A threonine on one of the target's strands offers a binder both a small side chain and backbone groups for hydrogen bonding, amid a surface rich in valine, serine and other threonines. The target is a bacterial Ig-like domain-containing protein from Pseudomonadota, possibly a single domain of it, and the binder is a nanobody of 117 residues.

Target sequence: SPPATTPYTDSTAPLMPAAPVIVVNGDETLSISGGVGAAEPGSVISVTFPDGSVGTTAVGSDGSYGPVTSSTPQTTGIVSTVATDVQGNVSP

Starting nanobody: QVQLQESGGGLVQPGGSLRLSCAASGSDIGNSLLGWYRQAPGKQREPVAISLTGDSALYAEPVKGRFTISRDNAQNKVYLQMNSLKPEDTAVYYCWLFDPPRREQSWGQGTQVTVSS

All structures and changes in binding described here are computed, and none is measured in the laboratory. Numbering runs sequentially along each chain and follows no antibody scheme. Mutations are always in the nanobody, and target residues are marked as such.

In the starting model, CDR1 and CDR2 lie against target Val44 and the strand from Val54 to Ala58. CDR3 reaches target Ser46, Thr48, Val54, Val82 and Thr84, and framework residues meet the target loop at Val86 and Gln87. Each candidate is built from, and compared with, the best design so far, called the reference.

## Candidate 1: Thr53Lys/Pro100Tyr

Thr53 in CDR2 hydrogen-bonds with target Thr56 through both backbone and side chain, while Pro100 in CDR3 rests on target Ser46 and Val54. The predicted effect of replacing them with lysine and tyrosine is negative. The model finds no reliable placement for this binder. Both new side chains are larger and may crowd the strands, but their effects cannot be separated.

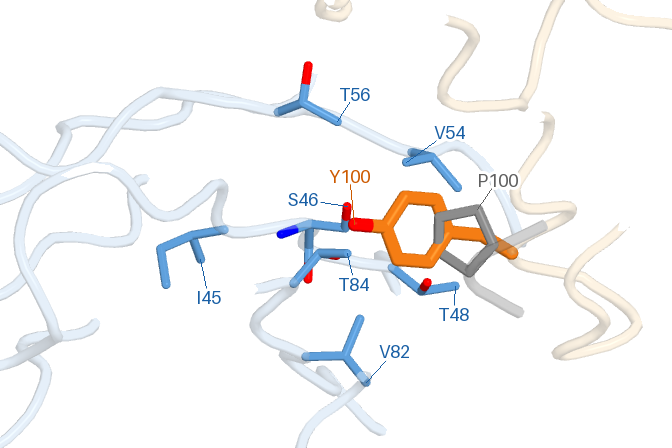
Pro100Tyr, laid onto the reference pose near target Ser46, Thr48 and Val54, with the old side chain gray, the new one orange and target residues blue. Only one of the repeated predictions is pictured each time, with dashes for its possible hydrogen bonds; the text follows the consensus of the predictions, so the two can differ.

## Candidate 2: Ala57Asp/Gln105Gly

Ala57 in CDR2 has no consistent contact with the target, and Gln105 in CDR3 only grazes target Gly88. Predicted affinity increases, and the pair enters the reference. Neither new residue makes a lasting contact. Nearby, however, binder Gly54 gains a backbone hydrogen bond with target Thr56, and Asp55 now rests against and hydrogen-bonds to target Thr57. The benefit may come indirectly from a reseated CDR2, though neither mutation can be credited alone.

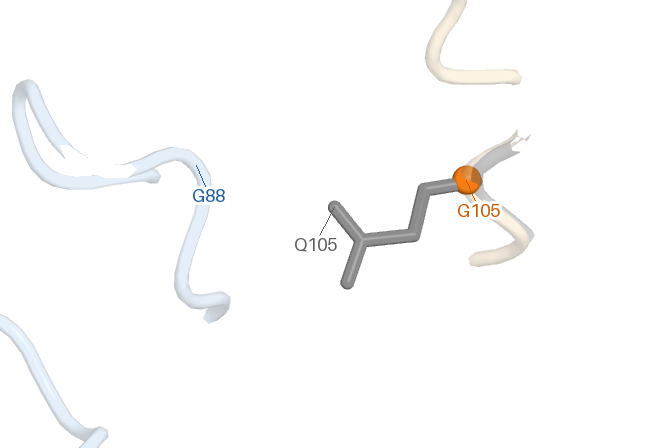
Gln105Gly beside target Gly88.

## Candidate 3: Thr53Ile

Isoleucine resembles threonine in its branching but lacks the hydroxyl with which Thr53 bonds to target Thr56. The mutation is expected to help and is carried forward. Ile53 lies along target Val54, Gly55 and Thr56 and hydrogen-bonds to Thr56 through its backbone. Binder Asn31 gains a bond to the backbone of target Gly52, while Gly54 and Asp55 lose bonds to the backbones of target Thr56 and Ala58, respectively. Because glycine has no side chain, target Gly55 leaves a shallow space, and covering it with a nonpolar group plausibly outweighs these losses.

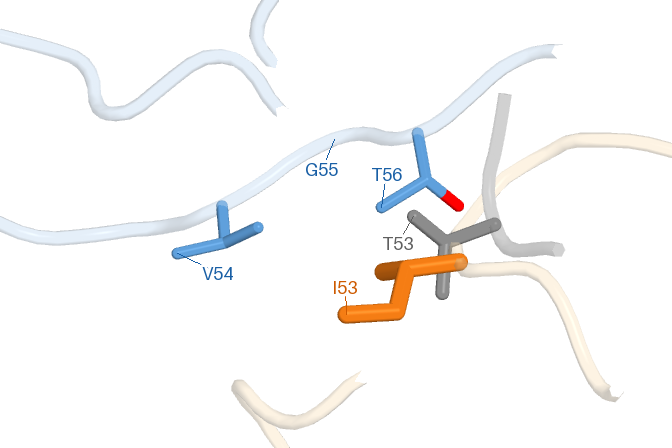
Thr53Ile with target Val54, Gly55 and Thr56.

## Candidate 4: Pro101Ile

Pro101 in CDR3 sits against target Thr48 and Val54. With isoleucine in its place, predicted affinity is essentially unchanged, and the reference stays. Ile101 touches the same residues, which suggests that a nonpolar side chain suffices here without the backbone constraint of proline.

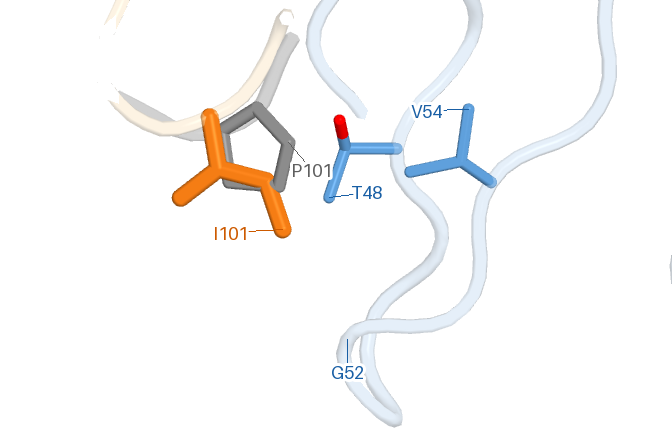
Pro101Ile with target Thr48, Gly52 and Val54.

## Candidate 5: Ile53Leu/Arg103Thr

Ile53 covers target Val54 to Thr56, and Arg103 in CDR3 leans on target Val82 while hydrogen-bonding to the backbone of target Thr81. The predicted effect is strongly negative. Leu53 keeps the backbone bonds but leaves target Gly55, and Thr103 merely brushes target Val90. Binder Asn31, Tyr37 and Phe98 also lose contacts. Either the different branching at 53 or the shorter reach at 103 could be responsible.

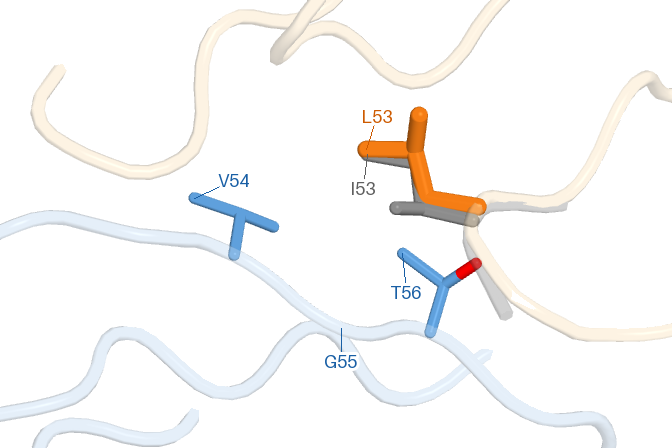
Ile53Leu with target Val54, Gly55 and Thr56.

## Candidate 6: Leu58Ile

Leu58 in CDR2 rests on target Ala58. Its isomer isoleucine is expected neither to help nor to hurt, and is not adopted. Ile58 makes only glancing contact with target Val44 and Ala58, so close packing at this position appears dispensable.

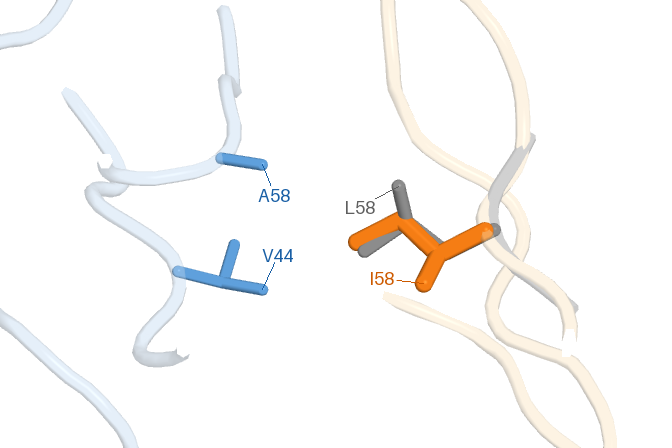
Leu58Ile near target Val44 and Ala58.

## Candidate 7: Asp55Thr/Leu58Ile

The same mutation of Leu58, the neighbor of target Ala58, is combined with one at Asp55, which hydrogen-bonds to target Thr57. Predicted affinity decreases. Thr55 only skims target Thr56 and Thr57, Ile58 again sits loosely, and Ile53 loses touch with target Gly55. Since Leu58Ile alone is neutral, the change at 55 is the likelier cause.

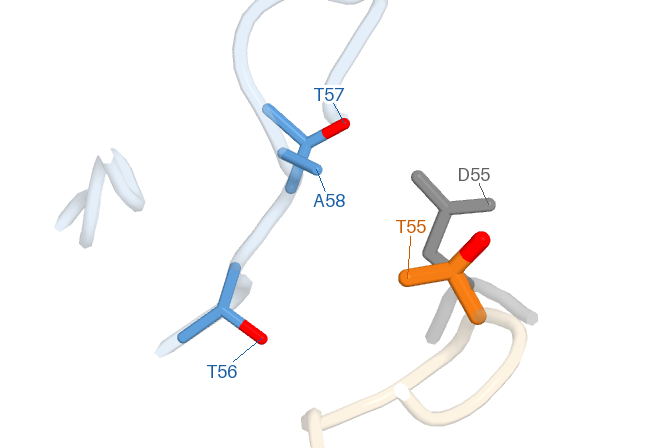
Asp55Thr near target Thr56, Thr57 and Ala58.

## Candidate 8: Asp55Thr

Here the aspartate bonded to target Thr57 becomes threonine with no accompanying mutation. This is expected to hurt. Thr55 lies at the margin of target Thr56 and Thr57 without forming the bond, and no other contact changes. A carboxylate is a good acceptor for a threonine hydroxyl, and the shorter, neutral replacement apparently cannot fill that role.

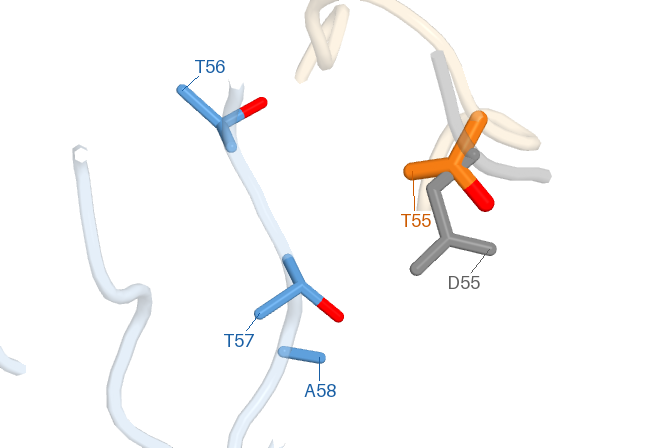
Asp55Thr as a single mutation, with target Thr56, Thr57 and Ala58.

## Candidate 9: Leu52Phe

Leu52 in CDR2 nestles against target Val44, Thr56 and Thr57. With phenylalanine, predicted affinity decreases sharply. The ring keeps these partners and extends to target Ala58, but binder Leu58 loses that residue and Pro101 loses target Thr48. The added bulk may shift the whole binder, so that more contact at one position yields a poorer overall fit.

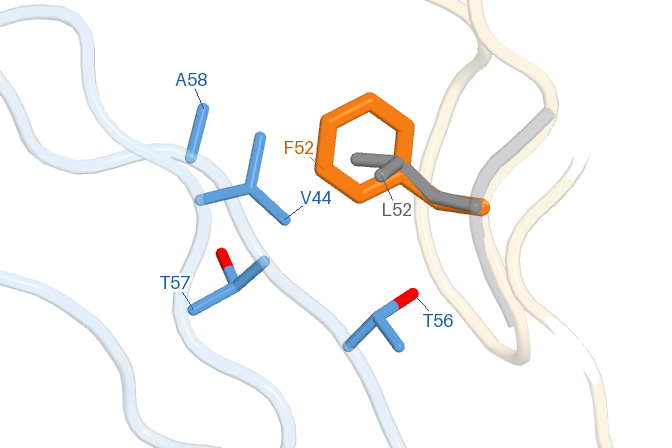
Leu52Phe with target Val44, Thr56, Thr57 and Ala58.

## Candidate 10: Asp55Gly

Glycine removes the side chain through which Asp55 bonds to target Thr57. The predicted effect is negative. Gly55 has no persistent contact, and framework Tyr37 loses its bond to the backbone of target Val86. Threonine and glycine differ greatly in shape yet both forfeit the bond to Thr57, which points to that bond as the aspartate's contribution.

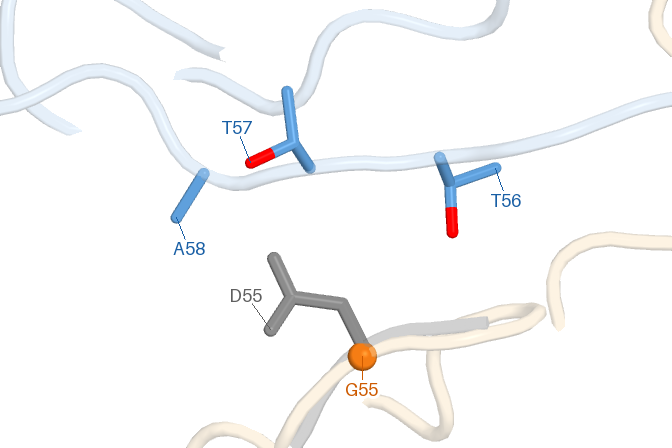
Asp55Gly near target Thr56, Thr57 and Ala58.

## Candidate 11: Phe98Leu

Phe98 in CDR3 spans target Val82, Thr84 and Val90. Leucine leaves predicted affinity about level, and the reference keeps phenylalanine. Leu98 retains only target Val90, and Pro101 comes away from target Thr48 and Val54. These contacts seem not to be essential, at least while position 98 remains sizeable and hydrophobic.

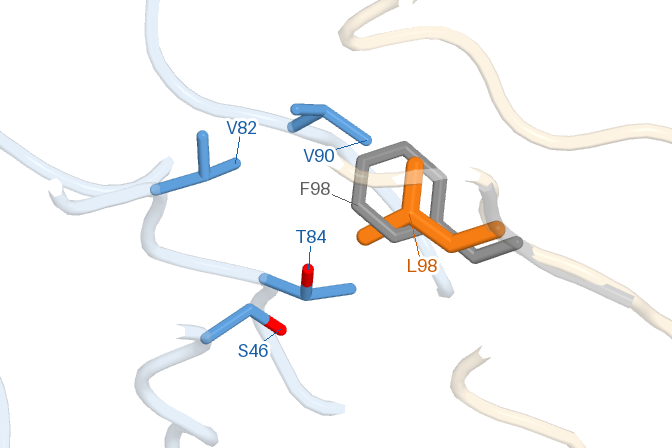
Phe98Leu with target Ser46, Val82, Thr84 and Val90.

## Candidate 12: Phe98Thr

The same ring, lying across target Val82, Thr84 and Val90, is now exchanged for a small polar side chain. This is expected to hurt considerably. Thr98 keeps target Val90, Pro101 again loses its partners, and Leu33 gains target Thr84. The pattern is so close to that of Phe98Leu that contacts do not explain the difference. Threonine may simply bury too little nonpolar surface against the valines.

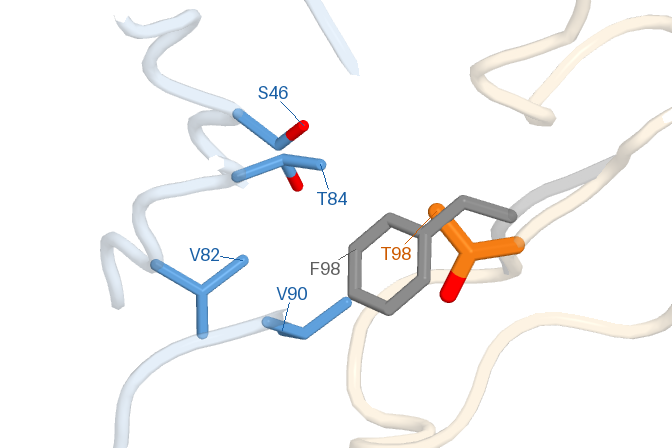
Phe98Thr with target Ser46, Val82, Thr84 and Val90.

## Candidate 13: Leu33Lys

Leu33 in CDR1 lies against target Val44 and Thr56. The predicted effect of lysine is strongly negative, and the model can no longer place the binder with confidence. A likely reason is that a positive charge would be buried among uncharged side chains, with no acidic partner to compensate.

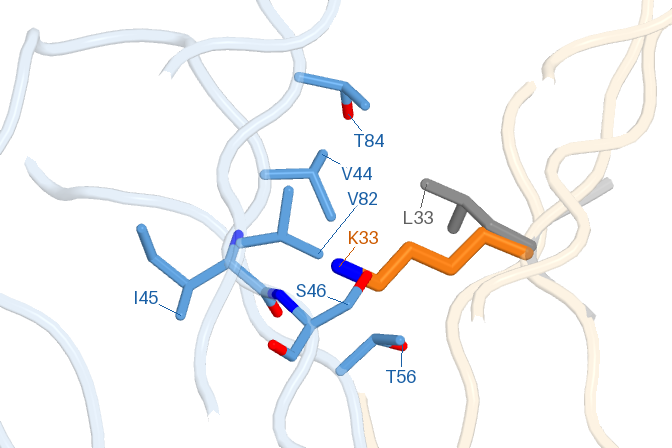
Leu33Lys, laid onto the reference pose near target Val44, Ser46 and Thr56.

## Candidate 14: Leu58Phe

An aromatic ring replaces the leucine that rests on target Ala58. Predicted affinity decreases steeply. Phe58 scarcely reaches the alanine, while Leu52 loses target Thr56 and Pro101 loses target Thr48. Isoleucine is tolerated despite similarly weak contact, so the penalty probably comes from the ring's bulk disturbing the neighboring packing.

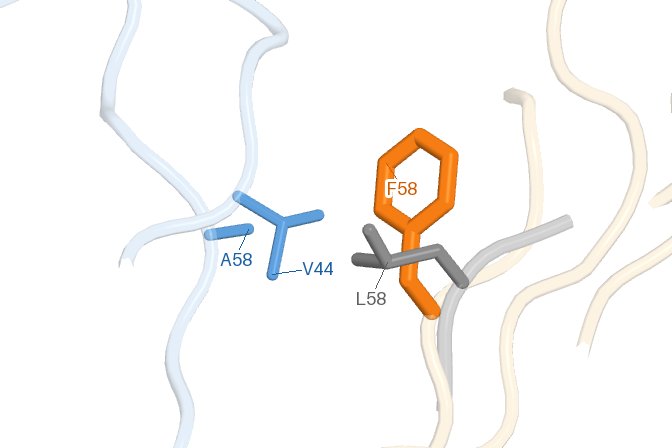
Leu58Phe near target Val44 and Ala58.

## Candidate 15: Leu52Ile

Isoleucine preserves the volume of Leu52, which touches target Val44, Thr56 and Thr57, but branches closer to the backbone. The mutation is expected to hurt substantially. Ile52 keeps target Val44 and Thr56 but not Thr57, and adjacent Ile53 slips off target Gly55. Taken with Leu52Phe, this suggests that the site selects for leucine's shape as well as its hydrophobicity.

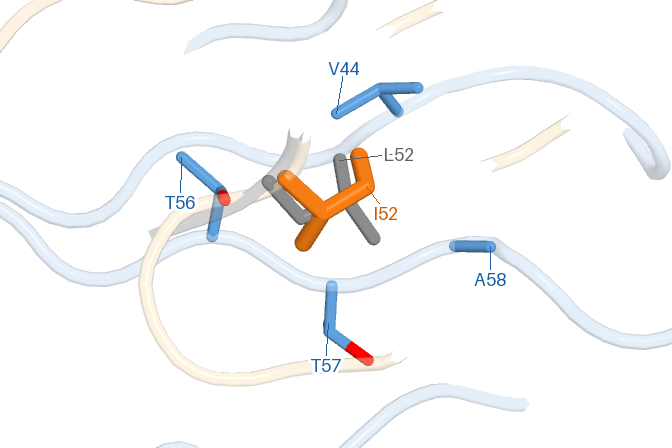
Leu52Ile with target Val44, Thr56, Thr57 and Ala58.

## Candidate 16: Asn31Leu/Asp55Thr

Asn31 in CDR1 hydrogen-bonds to the backbone of target Gly52 and Val54 and lies against target Ser53 and Val54, while Asp55 bonds to target Thr57. The pair has a large negative predicted effect. Leu31 keeps only nonpolar contact with target Val54, Thr55 grazes target Thr56, and Ile53 leaves target Gly55, although Arg103 gains a bond to the backbone of target Pro92. The loss exceeds that for Asp55Thr alone, suggesting a further cost from replacing the amide with a side chain that cannot bond to the strand's backbone.

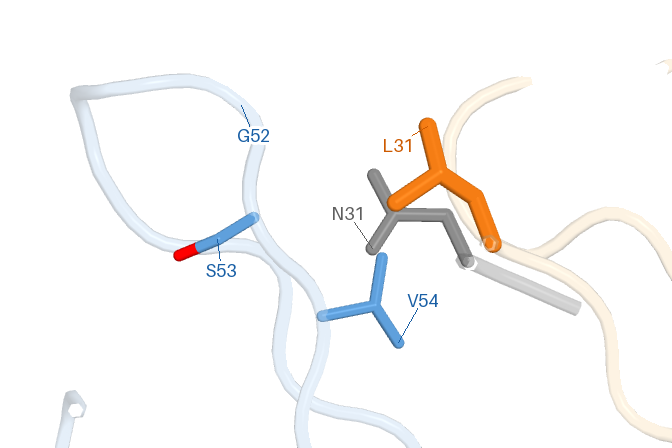
Asn31Leu with target Gly52, Ser53 and Val54.

## Candidate 17: Phe98Tyr

Tyrosine adds a hydroxyl to the ring that spans target Val82, Thr84 and Val90. The predicted effect is positive, and the candidate becomes the reference. Tyr98 itself only lightly touches target Val82 and Thr84. Elsewhere, Ile50 and Trp96 gain target Val86 and Pro47 gains target Gln87, while Tyr37 leaves target Gln87, Trp96 leaves target Gly88, and Asn31 loses its bond to target Gly52. The new residue's own contacts do not account for the gain, which may reflect better seating against the target loop.

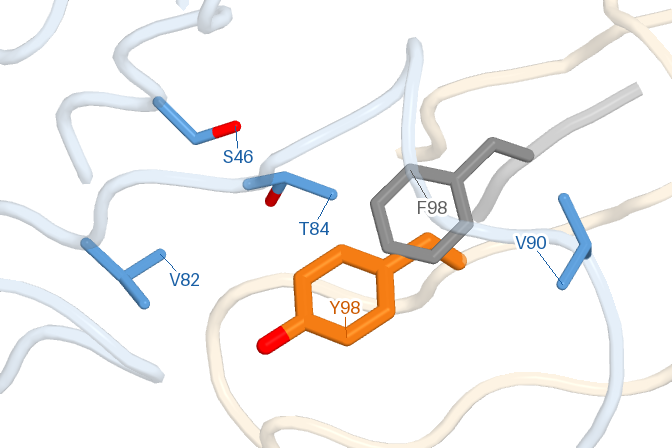
Phe98Tyr with target Ser46, Val82, Thr84 and Val90.

## Candidate 18: Leu52Tyr/Ile53Phe

Leu52 and Ile53 together cover target Val44 and the strand from Val54 to Thr57. When both become aromatic, predicted affinity decreases greatly, and no dependable arrangement of the complex emerges. Crowding is plausible, given the result for Leu52Phe, but the share of each mutation is unknown.

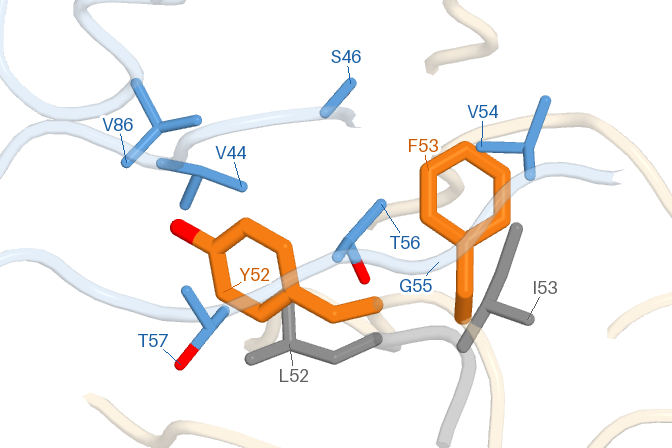
Leu52Tyr/Ile53Phe, laid onto the reference pose near target Val44 and Val54 to Thr57.

## The resulting design

The best design is candidate 17, which carries Thr53Ile/Ala57Asp/Phe98Tyr/Gln105Gly. Its predicted affinity increases greatly over that of the starting nanobody, and its interface is modelled with confidence.

Final nanobody: QVQLQESGGGLVQPGGSLRLSCAASGSDIGNSLLGWYRQAPGKQREPVAISLIGDSDLYAEPVKGRFTISRDNAQNKVYLQMNSLKPEDTAVYYCWLYDPPRREGSWGQGTQVTVSS

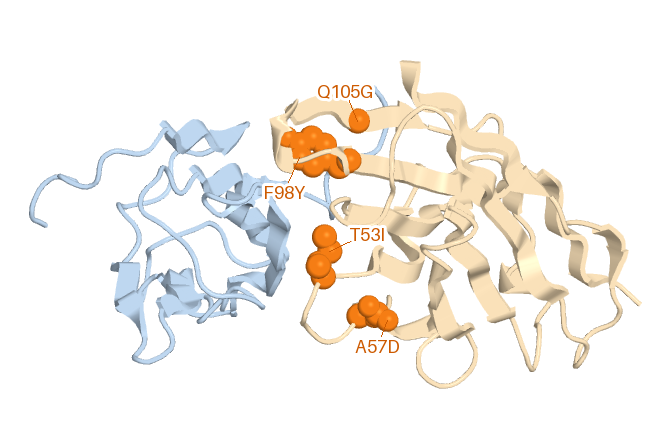
The final complex, with the target pale blue, the binder pale orange and side chains that differ from the start as orange spheres.

## What the target asks of a binder

The predictions favor a close aliphatic fit around target Val44 and the strand from Val54 to Thr57. Leucines at binder positions 33 and 52 cover target Val44 and Thr56, and isoleucine at 53 lies over target Gly55 while its backbone bonds to Thr56. Polar side chains are favored on either side of this core: aspartate at 55 for target Thr57 and, on less direct evidence, asparagine at 31 for the backbone of target Val54.

Position 98 appears to need a sizeable, largely nonpolar residue, with tyrosine the best of those tried. Position 58 accepts leucine or isoleucine, and position 101 proline or isoleucine. Tyr37, Arg45, Pro47, Ile50, Trp96 and Trp107 contact the target loop from Val86 to Pro92, but their preferences are untested.

The predictions argue against lysine at 33, aromatic bulk at 52 or 58, isoleucine at 52, threonine at 98, and giving up the aspartate at 55.